Reading a Nanobody Interface: Stepwise Changes Against a Monooxygenase Surface

The surface that the binder covers is a mixed one. Strands supply much of it, with apolar and aromatic side chains lying beside polar and charged ones, and helices add several positive charges at its edges. A binder here has to offer greasy contact and well-placed charge together. The target is an antibiotic biosynthesis monooxygenase from an Oscillospiraceae bacterium, and the binder is a nanobody, a single antibody domain that reaches its target mainly through three loops, CDR1, CDR2 and CDR3.

Target sequence: MSEVKNIHKKGDNIMTPYTIYVIYSCIPGKREAFLQAMADAGIAEKVRAEDGCIFYDYYIPLDNDNDILLLEKWESKEHQQKHCEQPHMALLRSMKPEYVADGRMGEFKLL
Starting nanobody sequence: QVQLQESGGGLVQPGGSLRLSCAASGTRFKLEDAGWYRQAPGKERELVASISFNGSTKYAESVEGRFTISRDNVKNTLYLQMNSLKPEDTAMYYCRDEWFGSWGQGTQVTVSS

The two are predicted to dock like this:
Amino acid sequence: MSEVKNIHKKGDNIMTPYTIYVIYSCIPGKREAFLQAMADAGIAEKVRAEDGCIFYDYYIPLDNDNDILLLEKWESKEHQQKHCEQPHMALLRSMKPEYVADGRMGEFKLL
Amino acid sequence: QVQLQESGGGLVQPGGSLRLSCAASGTRFKLEDAGWYRQAPGKERELVASISFNGSTKYAESVEGRFTISRDNVKNTLYLQMNSLKPEDTAMYYCRDEWFGSWGQGTQVTVSS
């Protein structure tokens, strides 16, 4: 008789997915330019190539001309923390003052 | 953009303590992702401690166990409690808002033997 264990081996593969949202509130008239600047710098491509990135996707609200929703999912909090230390994230932060007036972020759980 | 003002630096003897504060203000004044950095004369600026929007913390190996980063979201203020200070902790200390990459002007910490 075998005991059914919770799925993951300790230490190698702790699969507690970590999902966050980011909302960029762009300076009026700057949203398209920000999207283009991020595309030109290859930000999303570089993030999606990072270890533990499950998805990193932008969404545009239908009735808001200034906001961008970003959804990110990582294999763990640790992967997302290492993501924040990458050079392309430093580049993104340096871009934000020209395009972004405000923003917020949070975590959420997919039940 | 956020404006950052550090305070709490000063001259202290080895083994002493200081508490640095960083107040955020302006049109956006949340310190959701933030950190403390330091720069000694002739050295590159280095991360000392950081705190993420979800409360996760990270410390430089040289300060772990002696320094504690914390945040008061109501006051929009970042803190660095510095205990067991050593001469090698002497540096200009800077607060950083990681959302925009903004820096404060710095506060000097001097640990003299």
């Amino acid at each position: 008789m075998s005991e059914v264990k919770n799925i993951h081996k300790k230490g190698d593969n702790i699969m507690t997915p970590y999902t966050i949202y980011v909302i960029y509130s762009c300076i009026p008239g700057k949203r398209e330019a920000f999207l283009q600047a991020m595309a030109d710098a290859g930000i999303a491509e570089k993030v999606r190539a990072e270890d533990g990135c499950i998805f990193y996707d932008y969404y545009i609200p239908l009735d808001n001309d200034n906001d961008i929703l970003l959804l990110e999912k990582w294999e763990s909090k640790e992967h997302q923390q290492k993501h924040c230390e990458q050079p392309h994230m430093a580049l993104l932060r340096s871009m934000k003052p020209e395009y972004v007036a405000d923003g917020r972020m949070g975590e959420f759980k997919l039940l | 953009q956020v404006q950052l003002q550090e305070s709490g630096g000063g001259l202290v003897q080895p083994g002493g303590s200081l508490r640095l504060s960083c107040a955020a203000s302006g049109t956006r004044f949340k310190l959701e992702d933030a950190g403390w950095y330091r720069q000694a004369p002739g050295k590159e600026r280095e991360l000392v401690a950081s705190i993420s929007f979800n409360g996760s913390t990270k410390y430089a190996e040289s300060v772990e166990g002696r320094f504690t980063i914390s945040r008061d979201n109501v006051k929009n203020t970042l803190y660095l409690q510095m205990n067991s200070l050593k001469p090698e902790d002497t540096a200009m200390y800077y607060c950083r808002d990681e959302w925009f990459g903004s820096w404060g002007q710095g506060t000097q910490v001097t640990v003299s033997s």

Numbering runs sequentially along each chain, not by an antibody scheme. On the target, Tyr18, Ile20, Val22 and Tyr24 lie in strands, as does the stretch from Ala101 to Glu107. Lys77, Gln81, Arg93, Lys96 and Pro97 lie in helices, while Ile27 and Val100 lie in loops. All structures and outcomes described here are computed; no assay has tested them. Each step modifies the incumbent, the best design so far, and a change is kept only if it is predicted to improve on it.

1. The first change is F53L, in CDR2 of the starting design. The predicted effect is negative, so Phe53 stays. Neither version settles into a pose that can be trusted, so there are no contacts to compare. Leucine is apolar too, but smaller and without an aromatic ring, which may be what costs it.

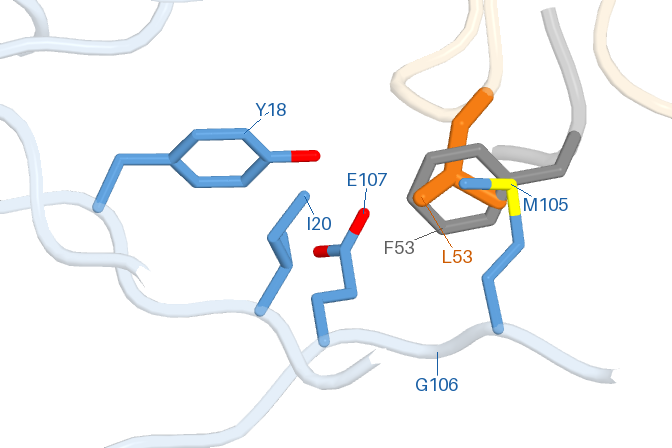
Close-up of F53L, with the old side chain in gray, the new one in orange and target residues Tyr18, Ile20, Met105, Gly106 and Glu107 in blue. Dashes in these pictures mark polar contacts in a single prediction; the text follows the consensus of the predictions, so the two can differ.

2. Next comes S56D, also in CDR2. Predicted binding is stronger, and Asp56 joins the incumbent. The starting design gives no reliable view of Ser56, but the new Asp56 forms a salt bridge with the target's Lys77. A negative side chain meeting a positive one is a likely source of the gain.

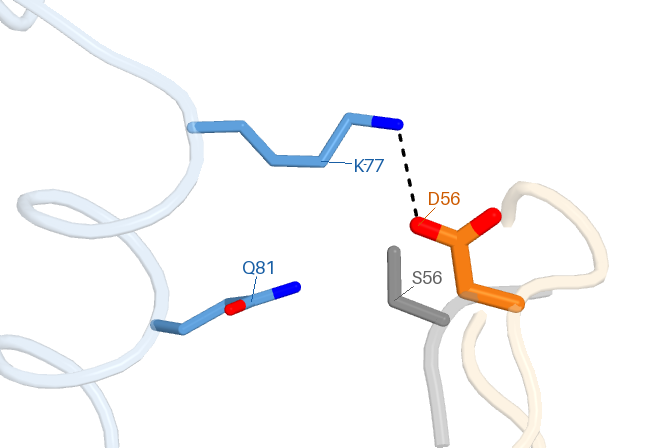
Close-up of S56D, with target residues Lys77 and Gln81.

3. The change W99F, in CDR3, is predicted to be neutral, and the incumbent keeps Trp99. That tryptophan lies against the target's Val22, Tyr24, Asp102, Gly103 and Met105, and its backbone hydrogen-bonds to Lys96. Phe99 keeps the backbone bond and most of the contacts, exchanging Asp102 for Lys96. Nearby, the binder's Phe100 moves from Pro97 to Asp102. Either aromatic ring seems able to fill this site.

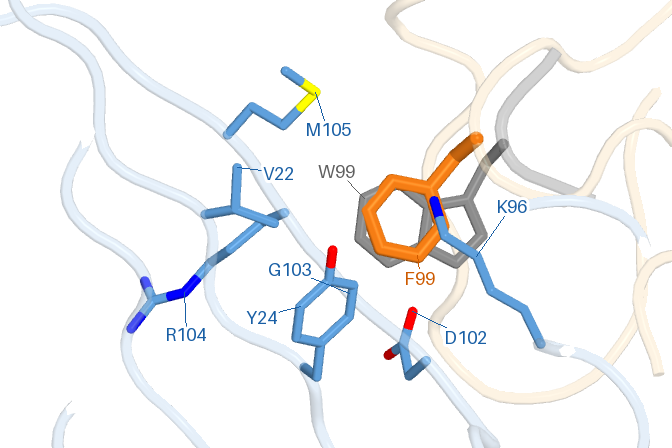
Close-up of W99F, with target residues Val22, Tyr24, Lys96, Asp102, Gly103, Arg104 and Met105.

4. Here S52Y + W99F are made together. The pair is predicted to be beneficial, and both Tyr52 and Phe99 are carried forward. Ser52, in CDR2, has no lasting contact with the target, whereas Tyr52 rests against Gln81. Phe99 behaves as it does in step 3, where it is neutral alone, so the improvement probably depends on Tyr52, whose larger side chain reaches a surface that serine does not.

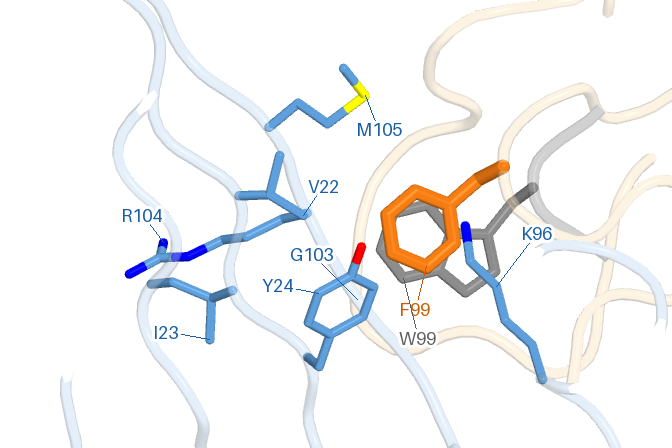
Close-up of W99F, with target residues Val22, Ile23, Tyr24, Lys96, Gly103, Arg104 and Met105.

5. Two CDR2 neighbors change in N54H + D56T. Predicted binding is weaker, and the incumbent stands. Asn54 hydrogen-bonds to the target's Tyr18 and Glu107; His54 instead leans on Tyr18 and Lys77. Asp56 gives up its salt bridge with Lys77, and Thr56 has only a marginal contact with Gln81. The binder's Glu32, in CDR1, also loses its contacts with Arg104 and Met105. Threonine carries no charge to pair with Lys77, which may be part of the cost, but the two changes cannot be separated.

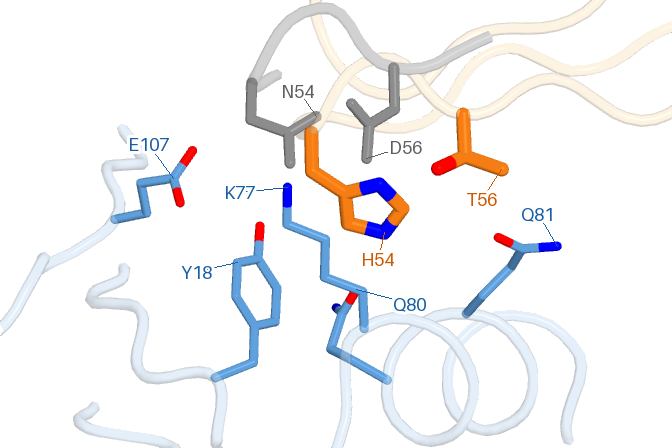
Close-up of N54H and D56T, with target residues Tyr18, Lys77, Gln80, Gln81 and Glu107.

6. The combination D56S + G101S touches CDR2 and CDR3. Its predicted effect is strongly negative, so Asp56 and Gly101 remain. The incumbent has the Asp56 salt bridge with Lys77 and a slight contact between Gly101 and Arg93; the variant has no dependable pose. Serine cannot replace the lost charge, in keeping with step 2, though how much G101S adds to the damage is unknown.

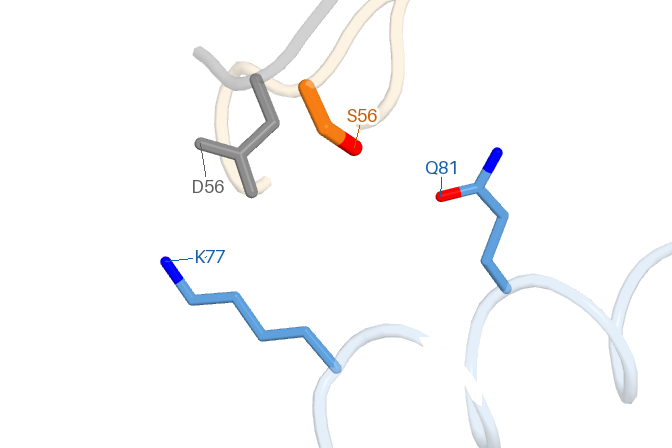
Close-up of D56S, with target residues Lys77 and Gln81.

7. With D56H + K58Y, both in CDR2, predicted binding is much weaker, and neither change is kept. The incumbent has two salt bridges here, from the binder's Asp56 to the target's Lys77 and from the binder's Lys58 to the target's Glu85. No trustworthy pose survives the double change. Removing both charged partners is a plausible cause, but the pair does not show which loss matters more.

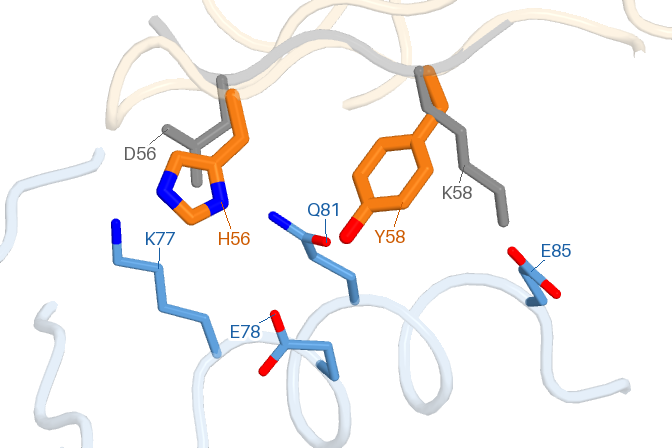
Close-up of D56H and K58Y, with the variant laid onto the earlier design's pose and target residues Lys77, Glu78, Gln81 and Glu85.

8. The pair T27R + Y52F is predicted to be neutral, and the incumbent keeps Thr27 and Tyr52. In CDR1, Thr27 only grazes Asp102, and Arg27 finds no stable partner. In CDR2, Phe52 rests against Gln81 just as Tyr52 does. The ring at position 52 therefore seems to matter more than its hydroxyl group.

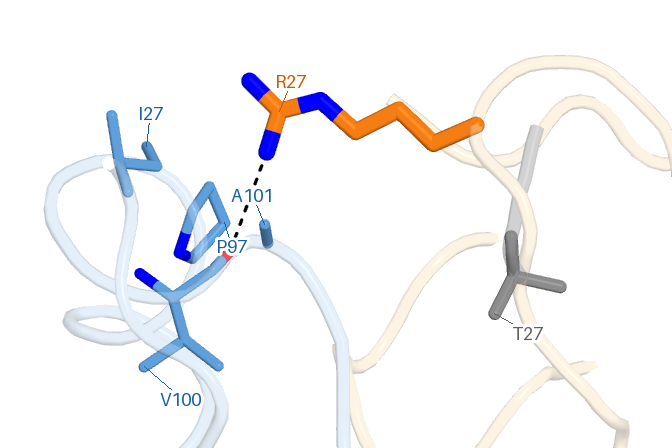
Close-up of T27R, with the old binder laid onto the new pose and target residues Ile27, Pro97, Val100 and Ala101.

9. Now D33E + F53H alter CDR1 and CDR2 at once. This is predicted to be highly deleterious, and the incumbent is unchanged. Its Asp33 sits against Met105, while Phe53 covers Ile20, Met105, Gly106 and Glu107. The variant offers no reliable pose. Histidine is aromatic but more polar than phenylalanine, and so perhaps a poorer match for Ile20 and Met105; the share owed to D33E stays open.

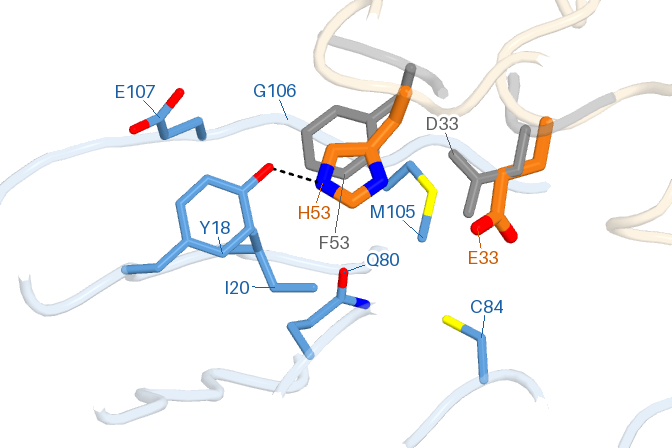
Close-up of F53H and D33E, with target residues Tyr18, Ile20, Gln80, Cys84, Met105, Gly106 and Glu107.

10. D33N is tried alone in CDR1. The predicted effect is negative, and large; Asp33 stays. Asn33 keeps only a trace of the contact with Met105, and the neighboring Glu32 loses its contact with Arg104 and its hydrogen bond to the backbone of Met105. Asparagine is nearly the same size as aspartate, so the missing negative charge is the likelier problem, although no charged target partner for Asp33 is seen.

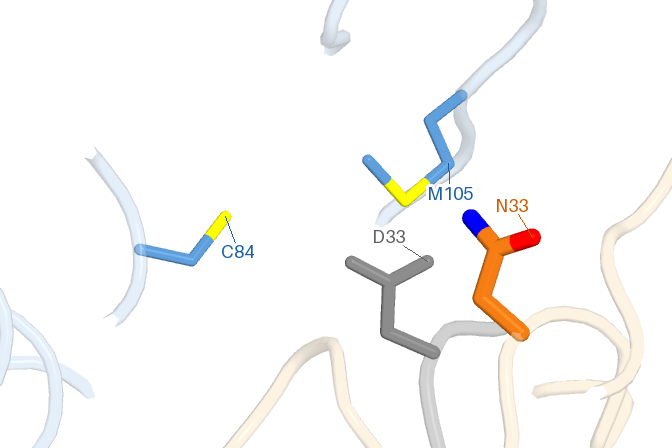
Close-up of D33N, with target residues Cys84 and Met105.

11. Two CDR1 positions change in F29L + D33H. Predicted binding is weaker, and both original residues stay. Phe29 has only slight contact with Asp102 and Gly103, and Leu29 has none that lasts. His33 shifts from Met105 to Cys84, while Glu32 again loses its packing against Arg104 and Met105. Loss of the negative charge at position 33 may contribute, as in step 10, but the effect of F29L is not isolated.

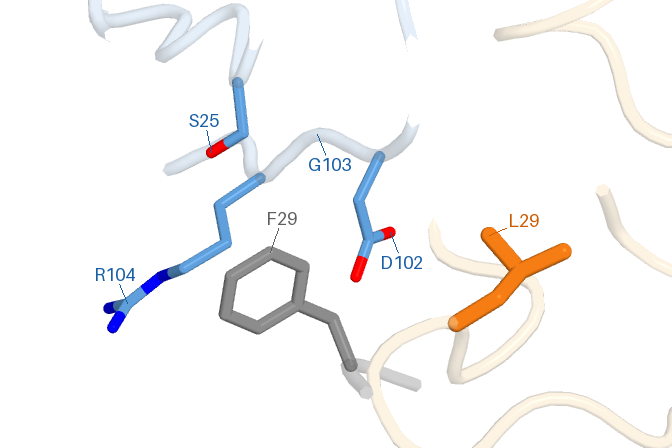
Close-up of F29L, with target residues Ser25, Asp102, Gly103 and Arg104.

12. F53I returns to CDR2 as a single change. It is predicted to be severely deleterious, and Phe53 is retained. In the incumbent this ring covers Ile20, Met105, Gly106 and Glu107; with Ile53 the pose is no longer dependable. Isoleucine is apolar but smaller and not aromatic, which suggests that greasiness alone is not enough here.

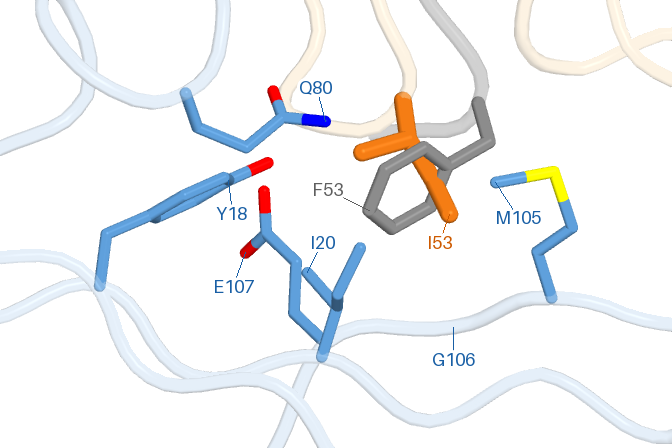
Close-up of F53I, with target residues Tyr18, Ile20, Gln80, Met105, Gly106 and Glu107.

13. In CDR3, F99S makes predicted binding much weaker, and Phe99 remains. Phe99 lies against Val22, Tyr24, Lys96, Gly103 and Met105, with its backbone hydrogen-bonded to Lys96. The serine variant gives no pose worth trusting. A small polar side chain probably cannot fill the space of an aromatic ring.

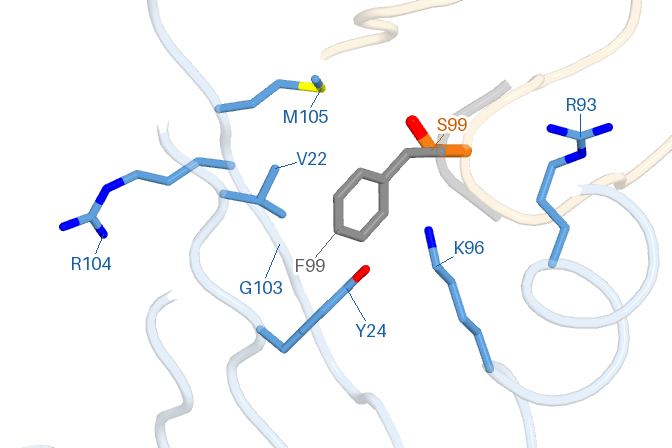
Close-up of F99S, with target residues Val22, Tyr24, Arg93, Lys96, Gly103, Arg104 and Met105.

14. N54T + G101A pairs a CDR2 change with one in CDR3. The predicted effect is negative, so Asn54 and Gly101 stay. Thr54 still touches Glu107 but loses the hydrogen bonds to Tyr18 and Glu107. Ala101 gains contact with Arg93, while Glu32 loses its packing against Arg104 and Met105, and Tyr52 its contact with Gln81. The lost hydrogen bonds may outweigh the small new contact, though the two changes are not tested apart.

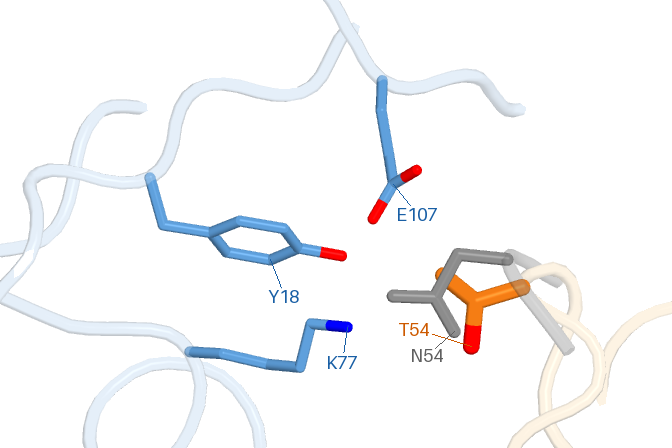
Close-up of N54T, with target residues Tyr18, Lys77 and Glu107.

15. The change F29E, in CDR1, is predicted to be beneficial, and Glu29 enters the incumbent. Phe29 has only slight contact with Asp102 and Gly103. At Glu29 the backbone hydrogen-bonds to Asp102, yet the side chain brings a negative charge close to that same negative residue, and Phe100 loses its contact there. The backbone bond may help, but the contacts do not fully explain the gain.

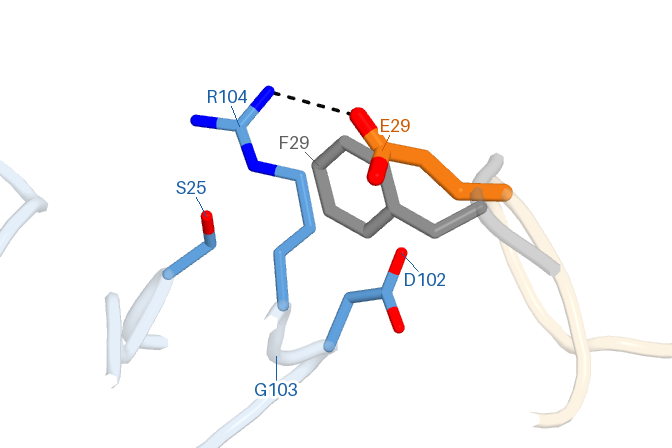
Close-up of F29E, with target residues Ser25, Asp102, Gly103 and Arg104.

16. R28S, next door in CDR1, leaves predicted binding weaker, and Arg28 stays. Arg28 has light contact with Ala101 and Asp102; Ser28 keeps only a little of the latter. Phe99 and Phe100 gain some contacts, but Glu29 loses its backbone hydrogen bond to Asp102, and Glu32 its contact with Arg104 and its bond to the backbone of Met105. Removing a positive charge near the negative Asp102 is a reasonable explanation.

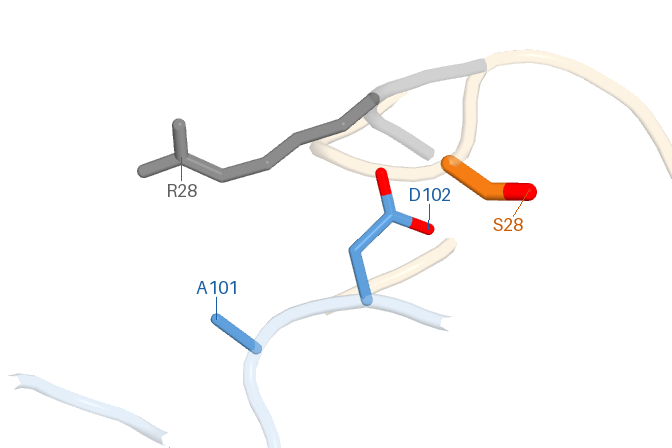
Close-up of R28S, with target residues Ala101 and Asp102.

17. With F100L, in CDR3, the predicted effect is negative, and the incumbent keeps Phe100. The phenylalanine covers Lys96 and Val100, whereas Leu100 touches Val100 and Asp102. The binder's Glu98 gains a salt bridge with Arg93, but Gln1 loses its hydrogen bond to the backbone of Pro97, and Glu29 its backbone bond to Asp102. Leucine's smaller, non-aromatic side chain may hold this corner less well.

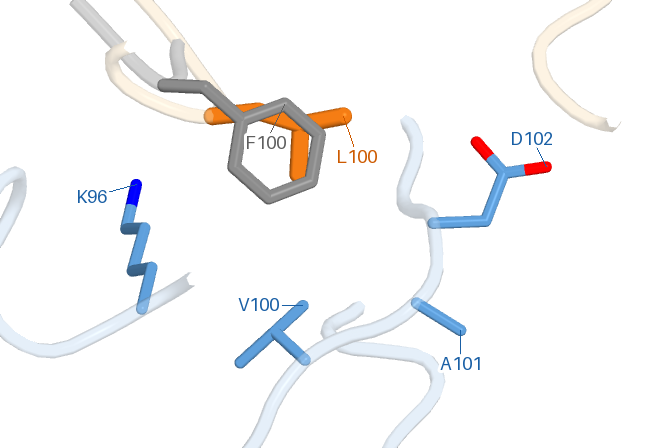
Close-up of F100L, with target residues Lys96, Val100, Ala101 and Asp102.

18. R96F, also in CDR3, is predicted to be strongly deleterious, and the binder's Arg96 is kept. This arginine sits near the target's Arg93, a pairing of like charges that looks unfavorable. Phe96 removes it, keeps a faint contact with Arg93, and lets Glu98 form a salt bridge there. The contacts therefore suggest relief, not harm, and do not explain the result.

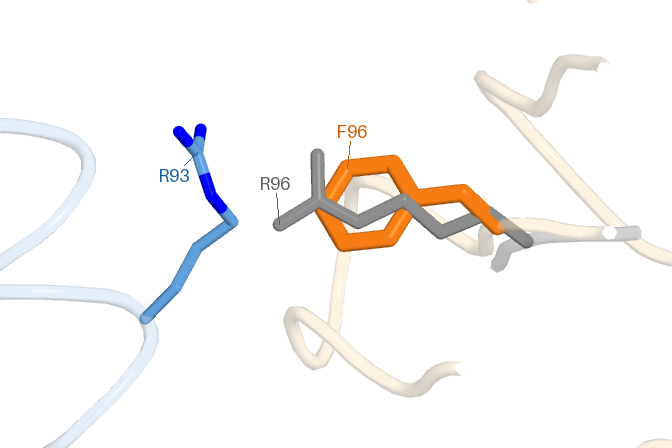
Close-up of R96F, with target residue Arg93.

The overall best is the incumbent from step 15, which carries S56D, S52Y, W99F and F29E. Its predicted binding is far stronger than that of the starting design, and its modelled interface is held with moderate confidence.

Final nanobody sequence: QVQLQESGGGLVQPGGSLRLSCAASGTREKLEDAGWYRQAPGKERELVASIYFNGDTKYAESVEGRFTISRDNVKNTLYLQMNSLKPEDTAMYYCRDEFFGSWGQGTQVTVSS

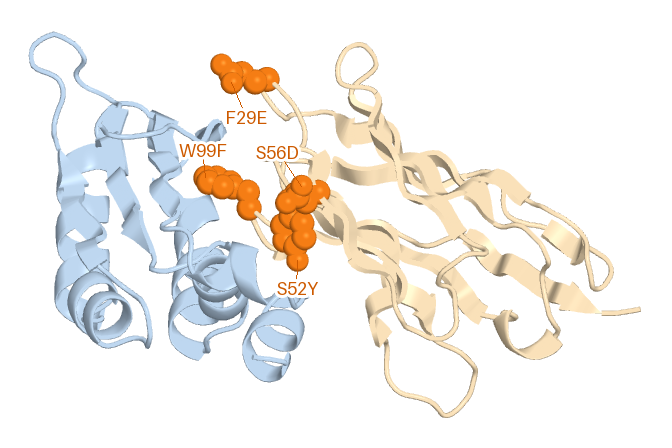
The whole final complex, with the target in pale blue, the binder in pale orange and the side chains that differ from the start shown as orange spheres.

What does this target want from a binder? The predictions favor aromatic side chains at the center. Position 53 calls for phenylalanine over Ile20 and Met105: leucine and isoleucine are both predicted to be worse, as is histidine in a paired change. Position 99 accepts tryptophan or phenylalanine but not serine, and position 100 favors phenylalanine over leucine. At position 52, tyrosine or phenylalanine can rest against Gln81.

Around that core, charge and polarity need to be placed with care. An aspartate at position 56 suits Lys77, and every later design without it is predicted to be weaker, though always with a second change present. Asp33 is best left alone, since even asparagine is costly. Asn54, with its hydrogen bonds to Tyr18 and Glu107, also looks worth keeping, but its replacements are tested only in pairs. Glu32 is never changed itself, yet its contacts with Arg104 and Met105 disappear in several weaker designs.

Arg28 and Arg96 are favored as they stand, the second for reasons the contacts do not reveal. Glu29 is preferred to phenylalanine despite its closeness to Asp102, a reminder that a simple charge rule can mislead. The things to avoid are small or polar replacements for the core rings, loss of the negative charges at positions 33 and 56, and the assumption that one new contact will pay for several lost ones.